Client: The target is CowN, the N(2)-fixation sustaining protein from Magnetospirillum: MADLARYTSFTSIDFEGNMGAVLRHLRRYLDDPALTNPFWQRFEQRLSQAEAAERPLADKLLLLHSHVYYMVELFEDHDDEAALAALRLLEEECF

The starting design is a 91-residue minibinder: QKIAGIRLLVPKILTPEEVAKVAKAAAKKATGKDLKVTSSELIAEHKGISSRRFDLESPDGTRVAQAHVRSEKRRPDASELLIVIPEKDLQ

The predicted pose of the binder on its target:
């Protein structure tokens, strides 16, 4: 059986706020035609699907969880410290 | 509207069947419900990182929880599982 490191998020965690901050930073890049590519276009498709889903908060959180490393790379390539700070807070509070 | 997360670190790369078993056990502990995995979808496999999503439903077809596993080739002994459950479904 796997070792378990377990915690439960409490109601004081602002999931929507943390995700919104990261997504606002990310959208600035993805709305720029010069910076998009097929990988991020697929992410945008999945994000639209998540936003239209029955439980968009959960679907969006999982999508962001799957893309943390790619967002780190994107934000670092542009020296975007505000976006990196938002992403670190998302990782620390919501994952 | 409000959610809770359960984070589990697992010391190996799990097959989808193994993830489903772990996710169902964790969700049962948190909700008191025997859930079934009704979907499994590869979300991303890029730059040595693989991630897969699972939906967990009650027998009546109501989605209760979602699970996500991500694994890195360079860290095969440290897979991460995140299970998301609406707060209203916690025990």

How does it sit on the target?

Consultant: Every structure and binding outcome here is a computer prediction, not a measurement. The binder lays its strands across the target's helices. Binder Q66, H68, L82 and V84 gather around target L62, while binder H46 and I49 meet target Y70. Around these, binder E41, K47, R53 and R70 form salt bridges with target R46, E73, D59 and E91, respectively.

Client: Binder R53 pairs with target D59, and binder Q66 hydrogen-bonds to that aspartate while resting on target L62. Is R53V with Q66W predicted to be beneficial, detrimental or neutral?

Consultant: Detrimental. The tryptophan lies against target R55, A58 and L62 and keeps the hydrogen bond, but the valine gives up the salt bridge and only grazes L62. Either the lost charge or the added bulk could be responsible. The starting design remains the parent sequence.

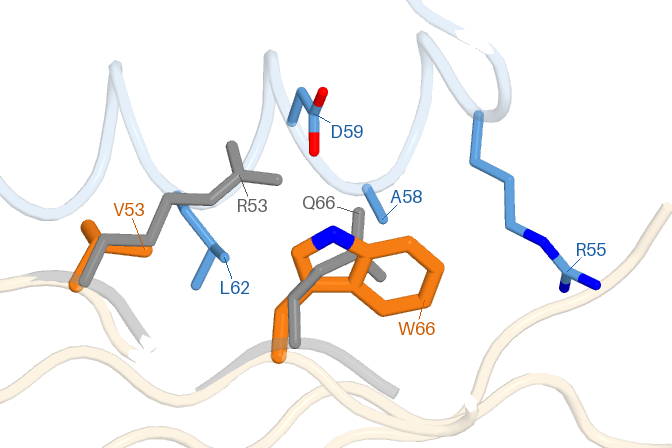
Q66W and R53V near target R55, A58, D59 and L62, with old side chains gray, new ones orange and target residues blue. These views use one predicted model apiece and draw its polar contacts as dashes; the discussion ignores those that don't recur across predictions.

Client: Binder R70 contacts target H65, bonds to its backbone and pairs with target E91, while binder E72 just brushes target Y69. How would you categorise R70I with E72R?

Consultant: Affinity-enhancing in the prediction, so both enter the parent sequence. The isoleucine sits against target H65 and Y69, the arginine lies along Y69, and binder E80 moves its hydrogen bond from H65 to Y69. Covering that aromatic ring may outweigh the lost salt bridge, though neither mutation can take the credit alone.

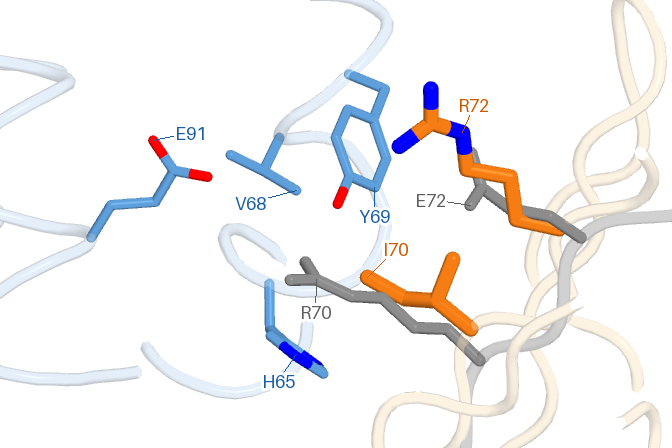
R70I and E72R beside target H65, V68, Y69 and E91.

Client: Binder L8 now touches target A5, and binder A30 has no lasting contact. Is the L8E and A30K design expected to bind worse?

Consultant: Yes, far worse. The binder shifts, the glutamate finds no stable partner, and binder I6 leaves target Y7. The new lysine, on the binder's helix, ends up near the similarly positive target R6. Lost nonpolar contact and charge repulsion are both plausible causes.

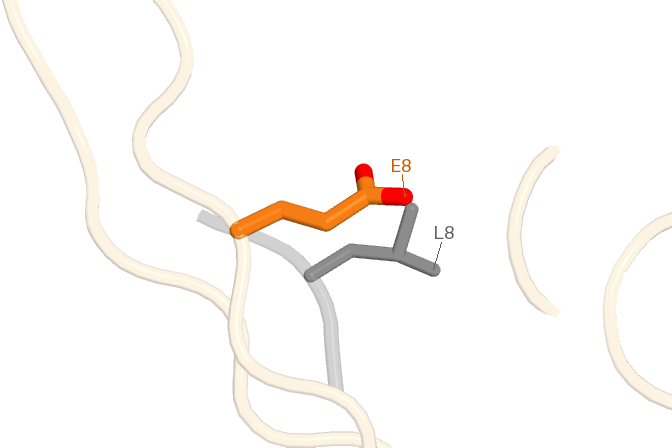
L8E, with the earlier binder superimposed on this design's pose and no target residue near enough to draw.

Client: Binder I6, in the first strand, rests against target Y7. What does I6M do to the predicted strength of the complex?

Consultant: It weakens it greatly. No reliable placement of the binder emerges, so there are no new contacts to interpret. Branched isoleucine suits strands, and flexible methionine may hold this one less well.

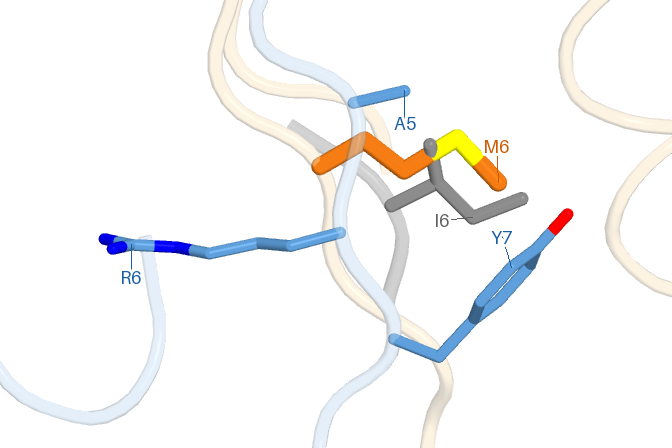
I6M overlaid on the parent's pose, beside target A5, R6 and Y7.

Client: Binder Q1 touches target L57 and bonds to its backbone, and binder V84 sits on target A58 and L62. Does Q1L with V84W hurt or help modelled binding?

Consultant: It hurts badly. The leucine loses the hydrogen bond, while the tryptophan reaches target F10, L61, L62, C94 and F95. Meanwhile, binder R7 loses its hold on target F95. The large ring may disturb its neighbours despite touching more of the target, but its effect cannot be separated from Q1L.

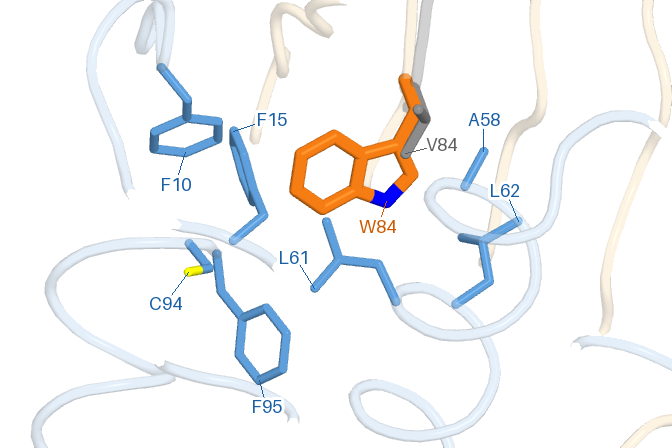
V84W among target F10, F15, A58, L61, L62, C94 and F95.

Client: Binder R53 has that salt bridge to target D59. Which label fits R53A: beneficial, detrimental or neutral?

Consultant: Neutral, as computed, and the parent sequence keeps its arginine. Alanine makes no steady contact, and binder I49 gains packing against target Y70. The salt bridge appears dispensable. That casts suspicion on Q66W in the earlier pair, although both the background and the replacement at 53 differ.

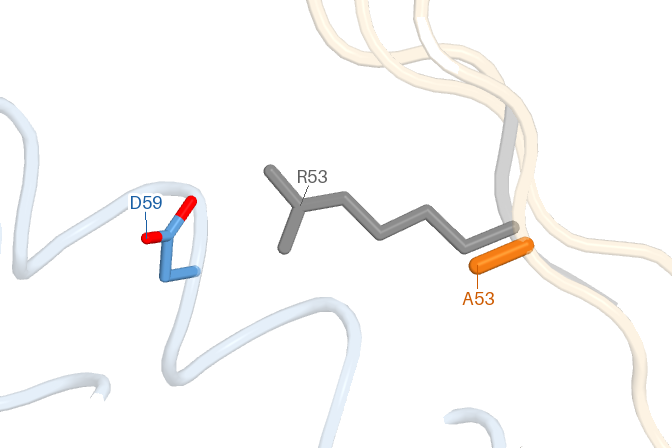
R53A opposite target D59.

Client: Binder R7 bonds to the backbone of target E92 and F95 and leans on F95, though it lies near the positive target R6. Where does R7L fall for predicted affinity?

Consultant: It is affinity-reducing. Leucine still touches target F95, but its side chain cannot donate hydrogen bonds. Those bonds to the target's C-terminal end seem to be worth more than relief from the nearby charge.

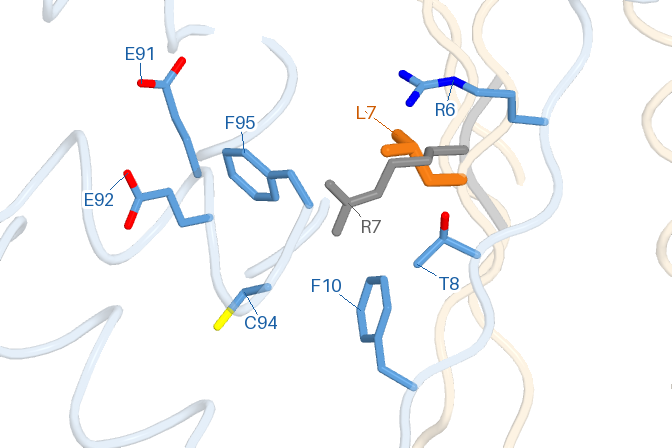
R7L with target R6, T8, F10, E91, E92, C94 and F95.

Client: Binder L8 contacts target A5, and binder E80 touches and hydrogen-bonds to target Y69. Should we expect L8E with E80L to bind worse?

Consultant: Yes, the prediction is much worse. The new glutamate forms a salt bridge with target R6, while the new leucine touches Y69 without bonding to it. Binder R63 and K88 also sit near the positive target R55. Both designs containing L8E fare poorly, suggesting that position prefers a nonpolar residue, but neither isolates it.

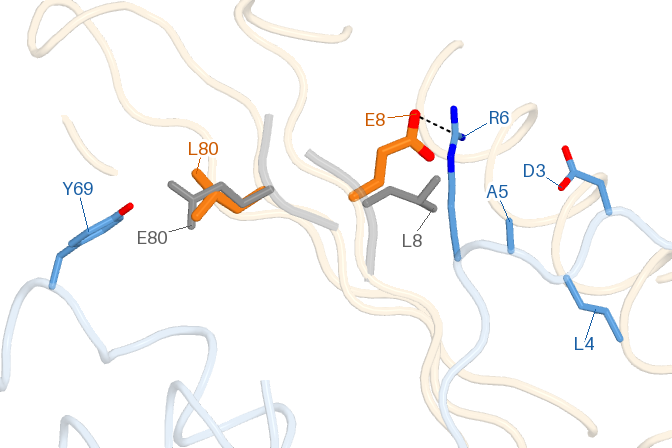
L8E and E80L with target D3, L4, A5, R6 and Y69.

Client: Back at binder R7, with its bonds to the backbone of target E92 and F95, what does R7Y do to the complex?

Consultant: It is predicted to weaken it sharply, leaving no trustworthy binding arrangement to inspect. Since leucine also falls short, this site probably favors arginine's long, flexible reach and hydrogen-bond donors.

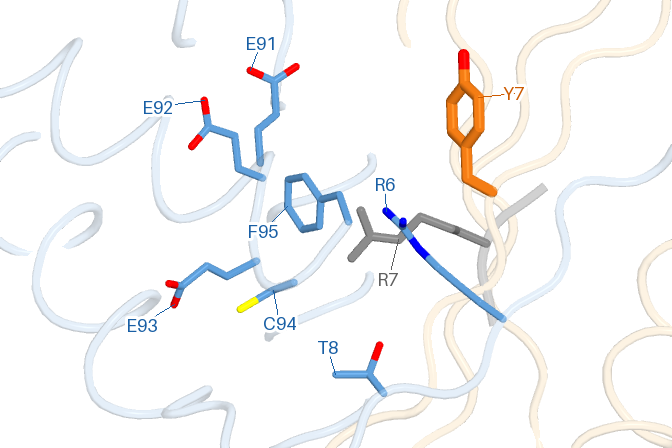
R7Y overlaid on the parent's pose, with target R6, T8, E91, E92, E93, C94 and F95.

Client: Binder K2 sits in a loop without a persistent target contact. Does K2R hurt or help?

Consultant: It helps predicted binding and joins the parent sequence. The arginine only skims target T11, while binder E87 gains contact with T11 and binder I49 with target Y70. These small changes do not really explain the gain, since the latter two also appear with R7L.

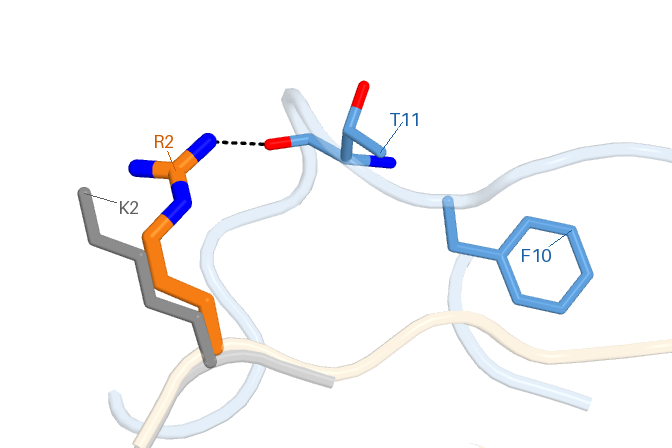
K2R near target F10 and T11.

Client: Binder G5 lightly touches target T8, S9 and F10. Would you call G5I beneficial, detrimental or neutral?

Consultant: Strongly detrimental in the prediction. The isoleucine meets target F95 and its backbone bonds to that of target R6, but the binder moves. Binder R7 loses its bond to F95, and binder Q66 leaves target L62. Perhaps the parent's arrangement cannot accommodate a side chain in place of glycine.

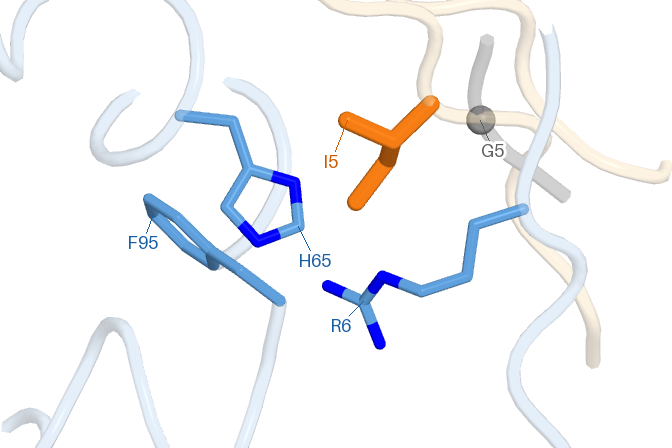
G5I with target R6, H65 and F95, the earlier binder superimposed on this design's pose.

Client: Binder H68 lies against target H65 and S66 and hydrogen-bonds to H65, while binder G5 has only those light contacts. How do you categorise G5I combined with H68S?

Consultant: Affinity-enhancing, as modelled, and both join the parent sequence. The serine bonds to target H65 and S66 and touches L62 and H65. The isoleucine now nestles against target F15 and C94, and binder A44 reaches target F39 and Y70. A smaller residue at 68 may let the sheet settle so that the isoleucine fits. H68S rescues G5I, but its value alone is unknown.

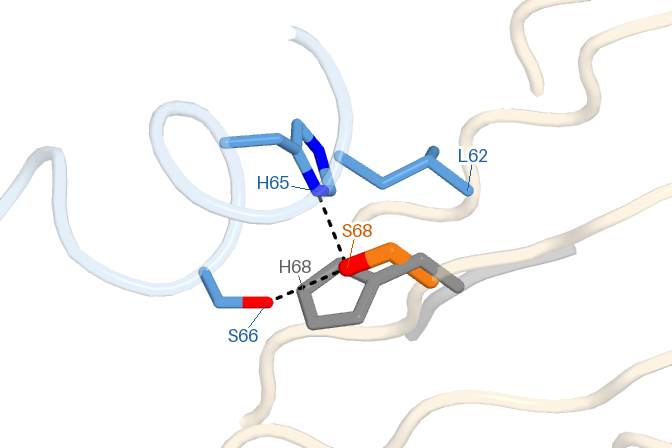
H68S against target L62, H65 and S66.

Client: Binder I70 covers target H65 and Y69, and binder E80 bonds to Y69 near the negative target E91. Is the I70Y and E80L design predicted to bind worse?

Consultant: Yes, by a wide margin. The tyrosine contacts target H65, V68 and Y69, but the leucine scarcely reaches H65 and the binder shifts. Target Y69 loses its hydrogen bonds from binder positions 72 and 80. Crowding or lost polar contacts could explain it; E80L again comes with another mutation, so its share is uncertain.

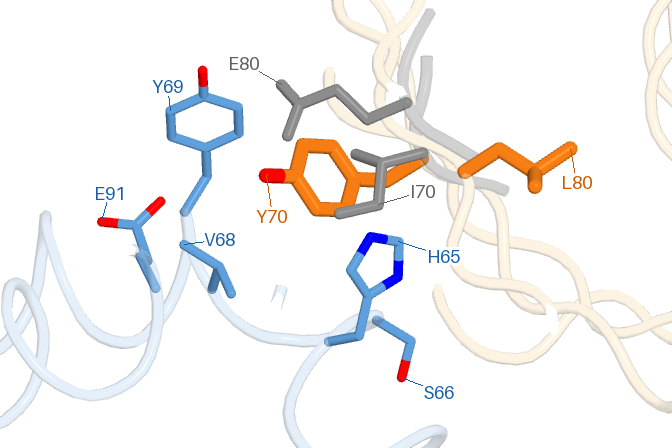
I70Y and E80L with target H65, S66, V68, Y69 and E91.

Client: Binder K47 forms a salt bridge with target E73, and binder E80 bonds to target Y69. What does K47R with E80D do to the computed strength of the complex?

Consultant: Nothing notable, so neither is kept. Arginine preserves the salt bridge, and aspartate bonds to both target H65 and Y69. Each retains its charge and main partner, which probably explains the tolerance.

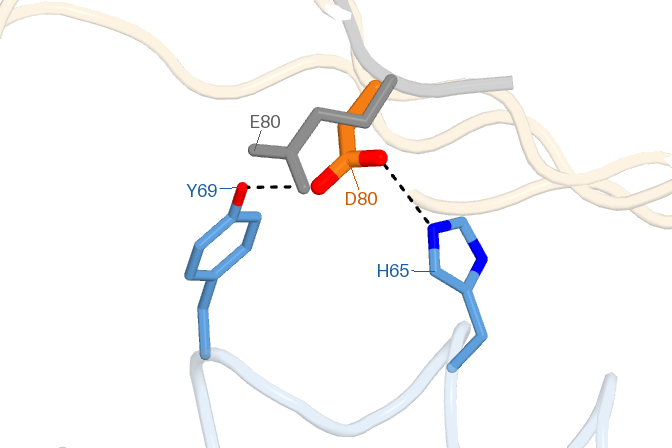
E80D beside target H65 and Y69.

Client: Binder S51 touches target S66 and hydrogen-bonds to its backbone. Is S51A expected to hurt or help binding?

Consultant: To hurt it. Alanine stays against S66 but lacks the hydroxyl for that bond, and binder R72 also loses its bond to target Y69. The hydroxyl likely helps position the sheet on the helix.

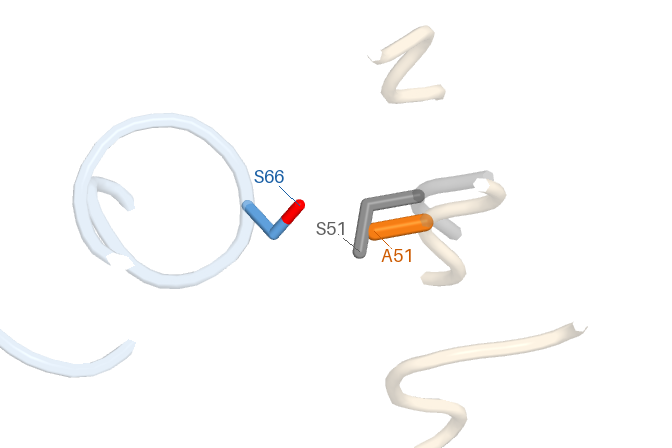
S51A next to target S66.

Client: Binder Q66 rests on target L62, and binder I70 on target H65 and Y69. What is the predicted label for Q66V with I70K?

Consultant: Neutral, and the parent sequence stands. The valine hardly reaches L62, the lysine has no consistent partner, and binder S68 loses target L62 and H65. New contacts from binder A4, H46 and I49 to target F10, F39 and Y69, respectively, may compensate. The packing of binder I70 therefore seems replaceable.

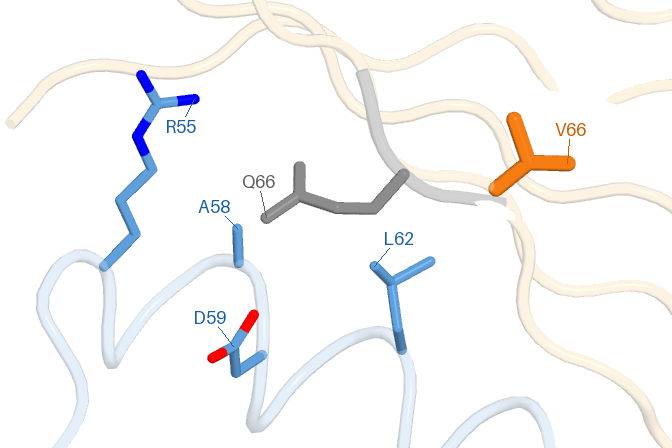
Q66V near target R55, A58, D59 and L62.

Client: Binder I43 lies against target R46 and S66, and binder R72 touches and bonds to target Y69. Which category suits I43V with R72K?

Consultant: Affinity-neutral by prediction, and neither is carried forward. Valine keeps both neighbours, and lysine keeps the packing and hydrogen bond with Y69. Similar chemistry apparently suffices at both positions.

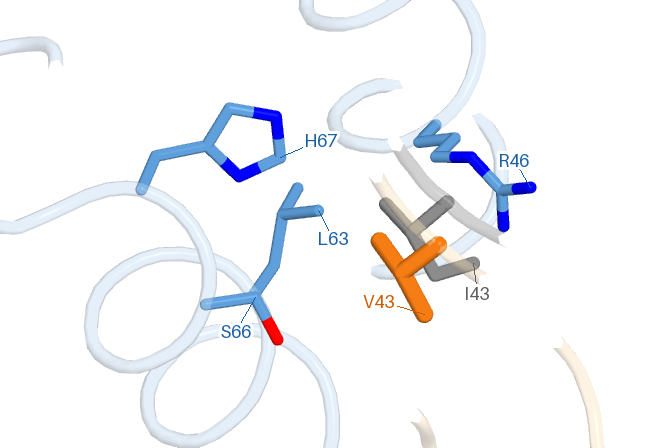
I43V with target R46, L63, S66 and H67.

Client: With binder I43 on target R46 and S66, and binder E80 bonded to target Y69, is I43N with E80Y expected to bind worse?

Consultant: Yes, worse. The asparagine hydrogen-bonds to target R46 and S66, but the tyrosine merely rests on Y69. Binder S51 loses its bond to the target backbone, and binder A44 and Q66 lose target F39 and L62. The new polar contacts seem not to repay those losses, though either mutation could be responsible.

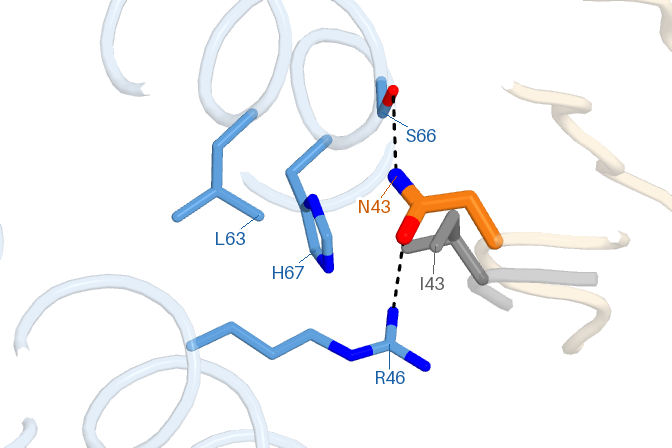
I43N with target R46, L63, S66 and H67.

Client: Which design comes out best overall?

Consultant: The one carrying K2R, G5I, H68S, R70I and E72R. Its predicted binding is far better than the starting design's, and its interface is modelled with confidence. Its sequence is: QRIAIIRLLVPKILTPEEVAKVAKAAAKKATGKDLKVTSSELIAEHKGISSRRFDLESPDGTRVAQASVISRKRRPDASELLIVIPEKDLQ

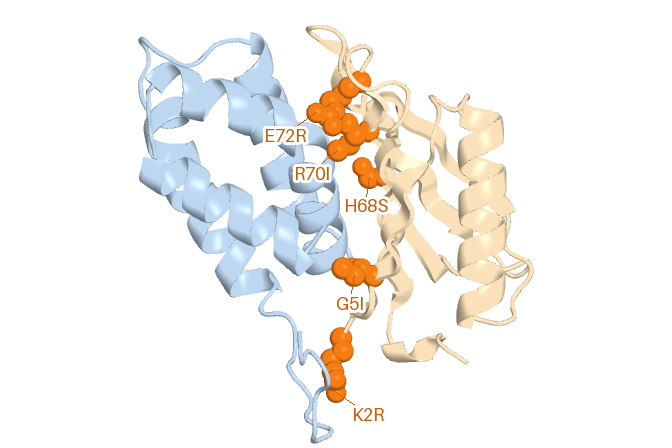
The whole final complex, with the target pale blue, the binder pale orange and side chains that differ from the start as orange spheres.

Client: What does this target want from a binder?

Consultant: The predictions favor a sheet fitted against the target's helical surface from A58 to Y70. Binder L82 and V84 supply moderately sized nonpolar side chains around target L62, while serines at binder 51 and 68 hydrogen-bond to target S66. In the binder's first strand, they favor isoleucine at 6, arginine at 7 for the target's C-terminal backbone, and probably leucine at 8. Isoleucine at 5 is favored when serine accompanies it at 68, and arginine at 2 helps for unclear reasons.

Around target Y69, they favor hydrogen-bonding partners: arginine or lysine at binder 72 and an acidic residue at 80. Binder 43 accepts isoleucine or valine, 47 accepts lysine or arginine, and the salt bridge from 53 appears optional. They argue against G5I alone and against removing the hydroxyl at 51. Less certainly, because the mutations come in pairs, they also disfavor glutamate at 8, leucine at 80 and large aromatics at 66, 70, 80 or 84.